Antibody changes against a DUF1918 domain-containing protein

The target, a DUF1918 domain-containing protein: MSFEEDDVVVLHDEHSDFDGEQGTVTQIVETMFGDANYTVSFEDGQETGVPEDNLEAADEAEDDESDADEE

The starting antibody Fv: VH: QVQLVQSGAEVKKPGASVKVSCKASGYTFTSYRMNWVRQAPRQGLEWMGMINPKDGDTRYAQKFKDRVTMTRDTSTSTVYMELSSLRSEDTAVYYCARLDLYLTRGALDYWGQGTLVTVSS VL: DIVMTQTPLSLSVTPGQPASISCRSSESLKLLLGLTFLYWYLHKPGQPPQLLIYLASNRASGVPDRFSGSGSGTDFTLKISRVEAEDVGVYYCMQTASGYLTFGGGTKVEIK

Predicted complex (target, then binder):
Amino acid sequence: MSFEEDDVVVLHDEHSDFDGEQGTVTQIVETMFGDANYTVSFEDGQETGVPEDNLEAADEAEDDESDADEE
Amino acid sequence: QVQLVQSGAEVKKPGASVKVSCKASGYTFTSYRMNWVRQAPRQGLEWMGMINPKDGDTRYAQKFKDRVTMTRDTSTSTVYMELSSLRSEDTAVYYCARLDLYLTRGALDYWGQGTLVTVSS
Amino acid sequence: DIVMTQTPLSLSVTPGQPASISCRSSESLKLLLGLTFLYWYLHKPGQPPQLLIYLASNRASGVPDRFSGSGSGTDFTLKISRVEAEDVGVYYCMQTASGYLTFGGGTKVEIK
């Protein structure tokens, strides 16, 4: 498992209304294949059954944001 | 556009091995397990096993576990199924099929075109 | 292993008439979150199998609404409200609940 409850993550799912948005992990369920699936809560809703590969840690996304600024 | 393109037909003698390939495109290869399903003449669909391309972990149907090996090459987005100690009853069309654990929670959603393997003396 | 049993083995149907296919599992397919891990496929001549129904009752994208799935636990039904010539083929149920996949034996649908 790469994420825990209360982790802040970014969703990557082009079919979701929440694609690219930050949300909070509120539930983790292990599938019959041993994979973790996540419920991610956003301001206006949630996505359930989200695989790890569709999530990115929010602090990693924030770290990339600042590199372009300065010399 | 998800595509699964399999290697061509094979003719083998009993006791030989066969290795069928399945090249995936149009999606993140490592995010979906790949399955192998066969159909012998006048028979139903029969699941053989799956491989997780992310780490190479496999699950095999009990019937095949001693004769089947599944592998993958992440650099070419290709999975392989090798079946050894072939018998005439292994004559079948072999399909690769992608497991979708997100939208359908467990369907084989995309299938390759099939590969005919004929085992005859 | 979860055994999947389909009946009938074949159907001969007049075009426009309904068809019903039964699938029974040796164990319950209902798991966490109340989901039922039962799937229906159609294998048409000359094509790979195609997904029709996922999670017992949901139609896959592009599948006509004349197809419907129902059932829970161990007893499942696929119905075709009005059979058309393009519906000819072999129908399979499949389970993923155990983490090992098993298909039913198939039901051949023909037009008479």

The target's site combines the hydrophobic loop residues M32 and F33, strand residues including T31, D35, N37 and G49, and helical D53 and N54. Initially, several antibody side chains surround target F33, while heavy-chain R33 and K54 form salt bridges with target D35 and D53, respectively. Numbering is sequential along each chain. All structures, and all effects on binding, are computed rather than measured. Each trial alters the incumbent, the best design so far.

Trial 1. What happens when heavy-chain R59K and L101V are combined with light-chain L32D? Result: Predicted affinity falls sharply, and the starting design stays. Originally, heavy-chain R59 hydrogen-bonds to the target M32 backbone and joins heavy-chain L101 against target F33, while light-chain L32 touches target V29. The variant cannot be placed reliably. Shorter side chains and added negative charge near an acidic target may hurt, but their effects cannot be separated.

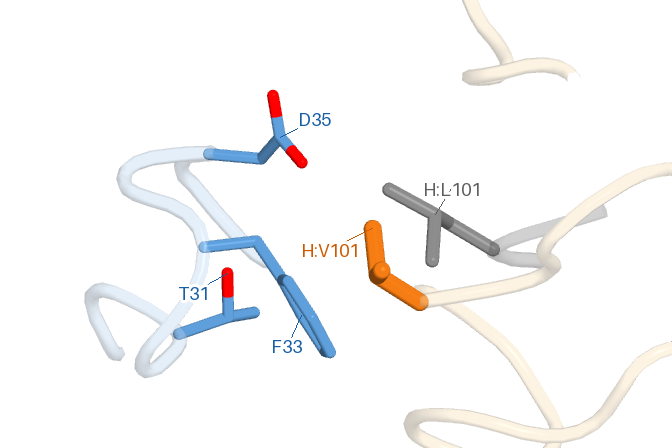
Heavy-chain L101V, with the old side chain gray, the new one orange, and target T31, F33 and D35 blue. Only one of the repeated predictions is pictured each time, with dashes for its possible hydrogen bonds; a bond that most other predictions lack is treated as absent in the text.

Trial 2. How does heavy-chain R33Y fare? Result: It is computed to be strongly unfavorable and is dropped. The arginine pairs with target D35 and hydrogen-bonds to the target F33 backbone. Tyrosine has no positive charge for that salt bridge, which may explain why no dependable bound structure emerges.

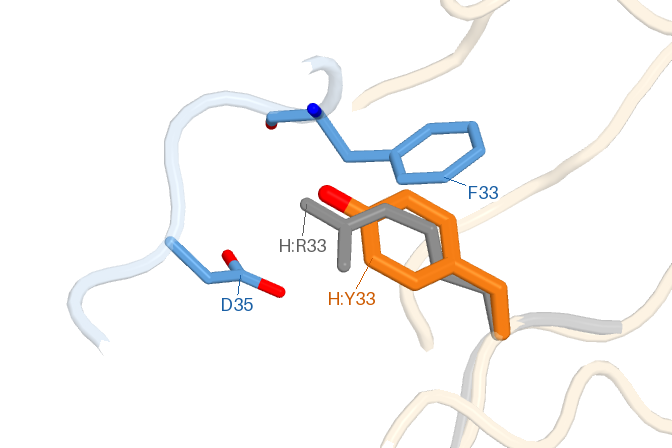
Heavy-chain R33Y, overlaid on the earlier design's pose, with target F33 and D35.

Trial 3. What does heavy-chain R33Q do at the same position? Result: Predicted affinity again decreases greatly, so arginine stays. Glutamine can donate hydrogen bonds, but it is shorter and neutral, and the variant's placement is uncertain. Polarity alone seems insufficient opposite target D35.

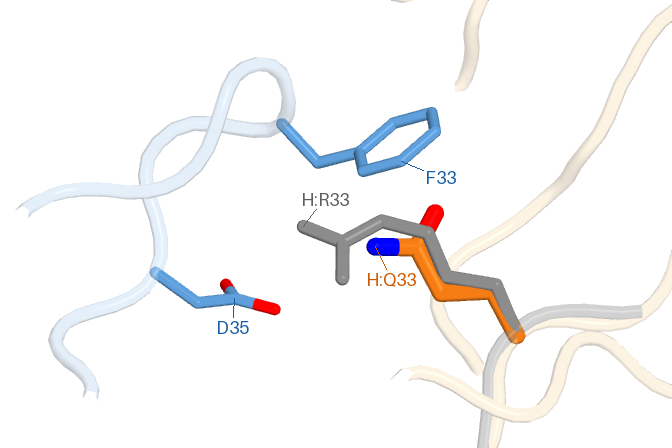
Heavy-chain R33Q, overlaid on the earlier design's pose, with target F33 and D35.

Trial 4. What follows from heavy-chain D100N and A107G together with light-chain K30V? Result: Predicted affinity rises, and all three changes enter the incumbent. None of these positions, in CDR-H3 and CDR-L1, touches the target consistently before or after. Nearby, heavy-chain L101 shifts from target F33 to P51, heavy-chain R33 and L103 gain packing against target F33 and T31, respectively, and heavy-chain R105 loses its hydrogen bond to target T48. CDR-H3 may settle differently, though no single change can be credited.

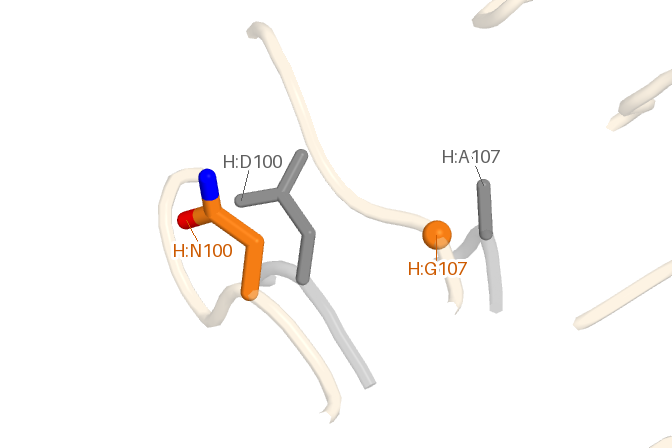
Heavy-chain D100N and A107G, with no target residue near enough to draw.

Trial 5. What is the effect of heavy-chain L101H in CDR-H3? Result: Predicted affinity is about the same, and the incumbent stands. Leucine rests against target P51 and hydrogen-bonds through its backbone to target N37. Histidine keeps the P51 contact and bonds to target N54 instead, while heavy-chain Y102 loses packing against target G49. The exchanges appear to balance.

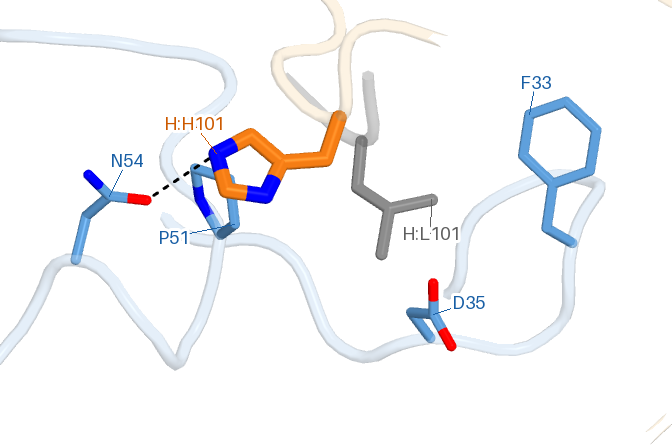
Heavy-chain L101H with target F33, D35, P51 and N54.

Trial 6. How do heavy-chain S31N and L103D fare alongside light-chain F37L? Result: The variant is far less likely to bind, by the model, and is set aside. In the incumbent, heavy-chain S31 hydrogen-bonds to target D53, and light-chain F37 lies against target M32. Heavy-chain L103 contacts target T31, M32 and N37 and pairs backbones with G49. No trustworthy complex is found for the variant. Aspartate in leucine's packed position is a plausible cost, but the other changes may also contribute.

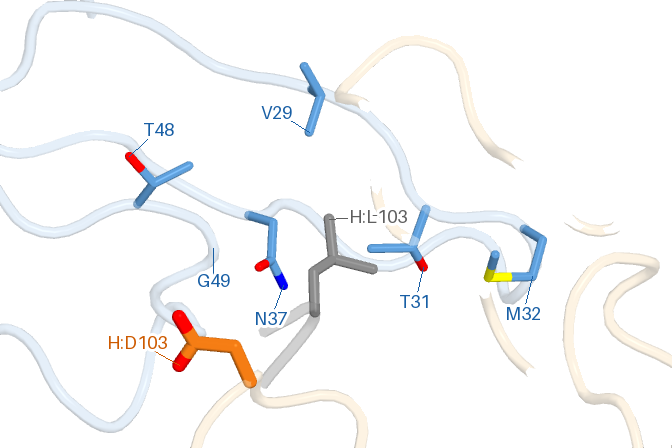
Heavy-chain L103D, overlaid on the earlier design's pose, with target residues including T31, M32, N37 and G49.

Trial 7. What does heavy-chain T28N do in CDR-H1? Result: It is computed to be roughly neutral and is not kept. Neither small polar residue has a lasting target contact. Elsewhere, a salt bridge between heavy-chain R105 and target D13 disappears without evident cost.

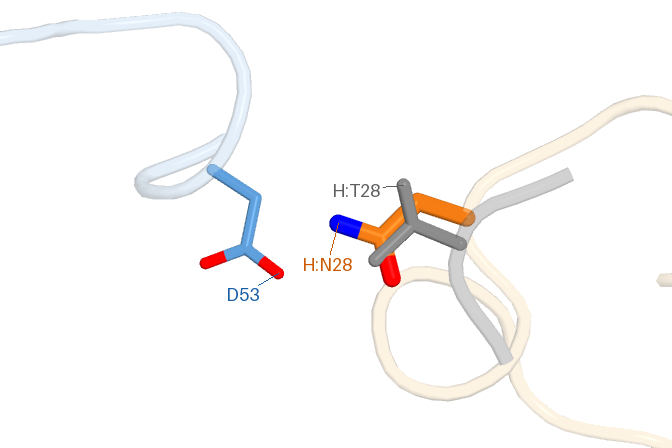
Heavy-chain T28N with target D53.

Trial 8. How does the design respond to heavy-chain T104Q? Result: Predicted affinity holds about level, leaving the incumbent in place. Threonine only grazes target T48 and G49, whereas the longer glutamine hydrogen-bonds to T48. Heavy-chain L103 gains packing against target G49, but heavy-chain R105 loses its bridge to target D13. A new hydrogen bond may do little more than replace one to water.

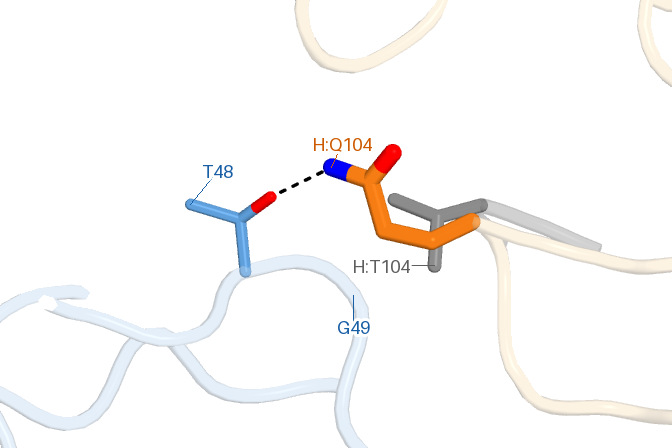
Heavy-chain T104Q with target T48 and G49.

Trial 9. What comes of light-chain L32V in CDR-L1? Result: The variant is about as likely to bind, by the model, and leucine stays. Leucine lies against target T31 and M32, while the shorter valine merely brushes target E30. Heavy-chain L103 gains packing against target G49, possibly offsetting that loss.

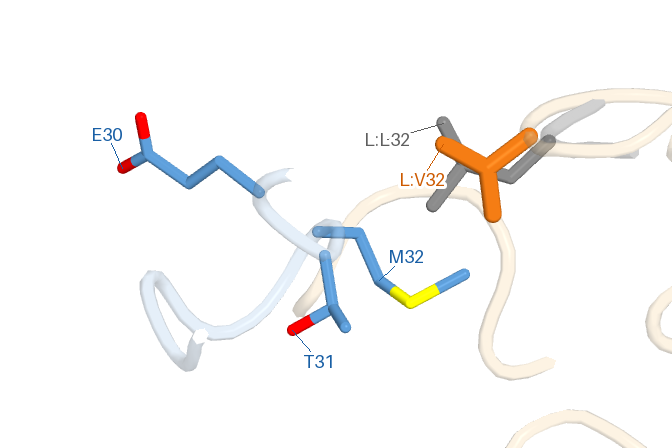
Light-chain L32V with target E30, T31 and M32.

Trial 10. What about the neighboring change, light-chain L31Y? Result: Predicted affinity increases, making this the incumbent. Leucine has no stable target contact, but tyrosine reaches target M32. Aromatic rings sit well against methionine's polarizable side chain, which probably explains the gain despite loss of the bridge from heavy-chain R105 to target D13.

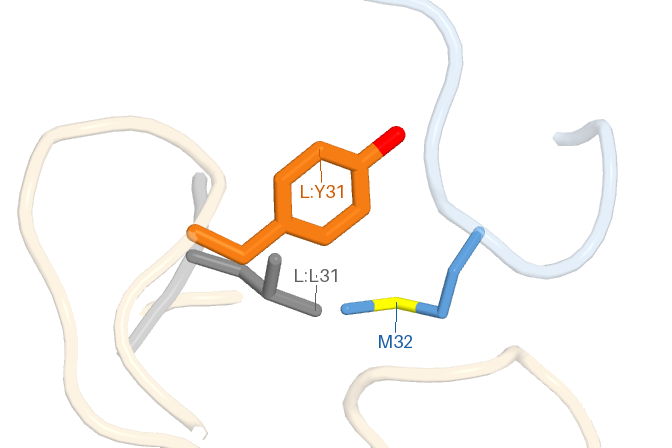
Light-chain L31Y with target M32.

Trial 11. How does heavy-chain L99V in CDR-H3 fare? Result: Predicted affinity falls steeply, and the change is discarded. Leucine presses against target F33, which valine scarcely reaches. Heavy-chain R59 and L101 gain contact with that ring, and light-chain L32 with target V29. However, heavy-chain L101 loses its contacts with target N37 and P51, and heavy-chain Y102 its hydrogen bond to target N54. Leucine's extra reach seems to seat both the ring and the surrounding antibody loop.

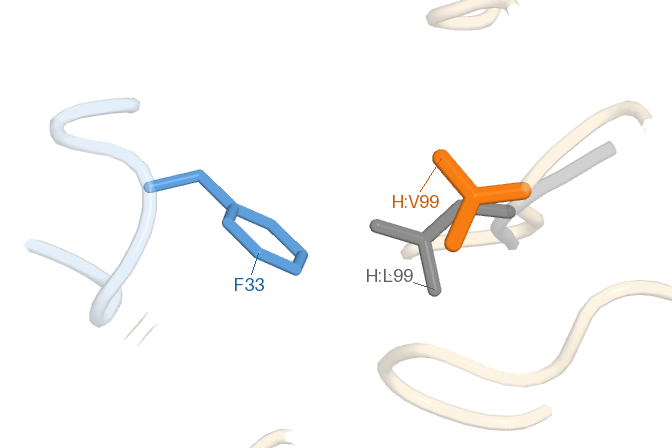
Heavy-chain L99V with target F33.

Trial 12. What happens with heavy-chain L103I? Result: The change is computed to be unfavorable, so leucine remains. Leucine packs against target T31, M32 and N37 and shares a backbone hydrogen bond with G49. Isoleucine retains only the T31 packing, and its backbone bonds to N37 instead. Branching closer to the backbone probably fits this strand surface less well, even though heavy-chain R105 regains its bridge to target D13.

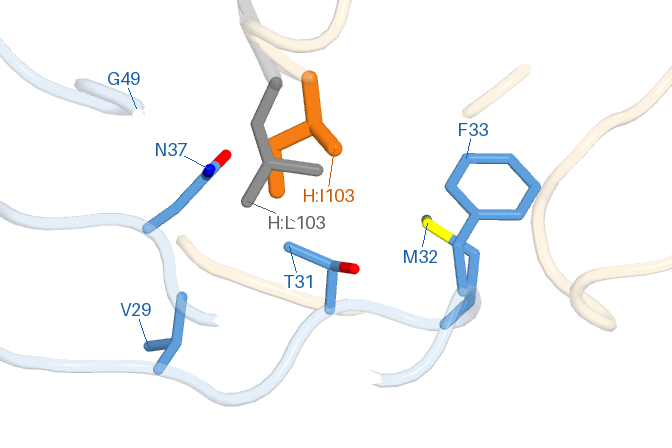
Heavy-chain L103I with target residues including T31, M32, N37 and G49.

Trial 13. What is the effect of heavy-chain G106L in CDR-H3? Result: The variant is more likely to bind, by the model, and becomes the incumbent. Glycine makes no persistent contact, whereas leucine meets target F33, plausibly filling space beside the ring. Heavy-chain L103 adds packing against target G49, and heavy-chain R105 engages target D13 and H15. These gains apparently outweigh heavy-chain L101 losing its hold on target N37 and P51, and heavy-chain Y102 its hydrogen bond to target N54.

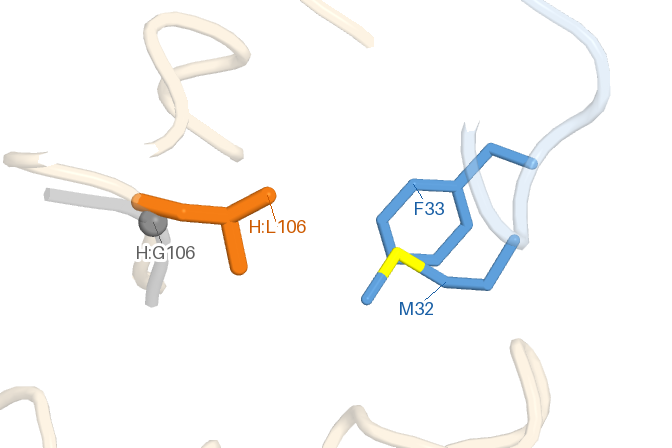
Heavy-chain G106L with target M32 and F33.

Trial 14. How does the design respond to heavy-chain L103R? Result: Predicted affinity decreases sharply, and the incumbent stays. Arginine keeps the backbone bond to target G49 and forms salt bridges with target D13 and E47, but gives up leucine's packing against target T31, N37 and G49. Despite some new contacts elsewhere, heavy-chain R105 loses target D13 and H15, and heavy-chain R33 its bond to the target F33 backbone. The new charge pairs seem a poor substitute for the original fit.

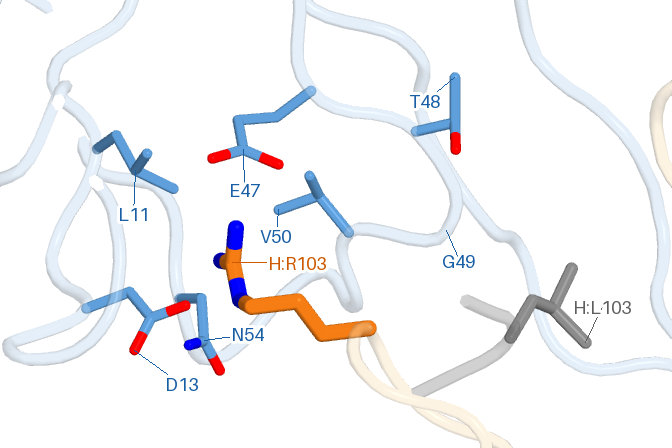
Heavy-chain L103R, with the old antibody overlaid on the new pose, near target residues including D13, E47 and G49.

Trial 15. What follows from heavy-chain R33K and L101I with light-chain L33K? Result: The combination is computed to be highly unfavorable and is not adopted. Heavy-chain K33 preserves the target D35 bridge and F33 packing but lacks arginine's bond to the F33 backbone. Heavy-chain I101 packs against target P51, where leucine makes only glancing contacts. Light-chain L33K trades packing against target T48 for hydrogen bonds to target Q27 and T39. The missing backbone bond may matter, but other contacts shift too, and no change is isolated.

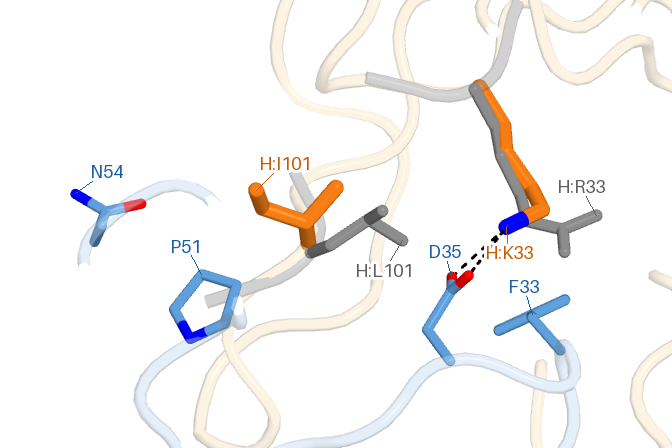
Heavy-chain L101I and R33K with target F33, D35, P51 and N54.

The best design overall comes from trial 13 and carries heavy-chain D100N, G106L and A107G with light-chain K30V and L31Y. Its predicted affinity is far above the start's, and its interface is modelled with confidence.

Its sequence: VH: QVQLVQSGAEVKKPGASVKVSCKASGYTFTSYRMNWVRQAPRQGLEWMGMINPKDGDTRYAQKFKDRVTMTRDTSTSTVYMELSSLRSEDTAVYYCARLNLYLTRLGLDYWGQGTLVTVSS VL: DIVMTQTPLSLSVTPGQPASISCRSSESLVYLLGLTFLYWYLHKPGQPPQLLIYLASNRASGVPDRFSGSGSGTDFTLKISRVEAEDVGVYYCMQTASGYLTFGGGTKVEIK

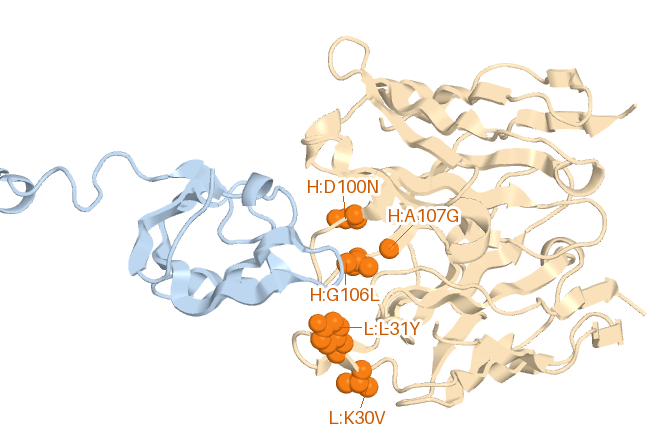
The final complex, with the target pale blue, the antibody pale orange, and side chains that differ from the start as orange spheres.

Against this target, the predictions favor close hydrophobic packing around M32 and F33. Heavy-chain M50, L99 and L106 and light-chain L101 enclose the phenylalanine, while the aromatic light-chain Y31 and F37 meet the methionine. They also favor leucine at heavy-chain 103 against the target's strands, and arginine at heavy-chain 33 to reach both target D35 and the F33 backbone. Heavy-chain Y102 spans target D13, G49 to P51 and N54, and heavy-chain S31 and K54 offer polar partners to target D53, although none of these three is tested alone.

Heavy-chain 28, 101 and 104 and light-chain 32 tolerate the single changes tried. The predictions argue against shortening heavy-chain L99, putting isoleucine or a charge at heavy-chain 103, or replacing heavy-chain R33 with a neutral residue.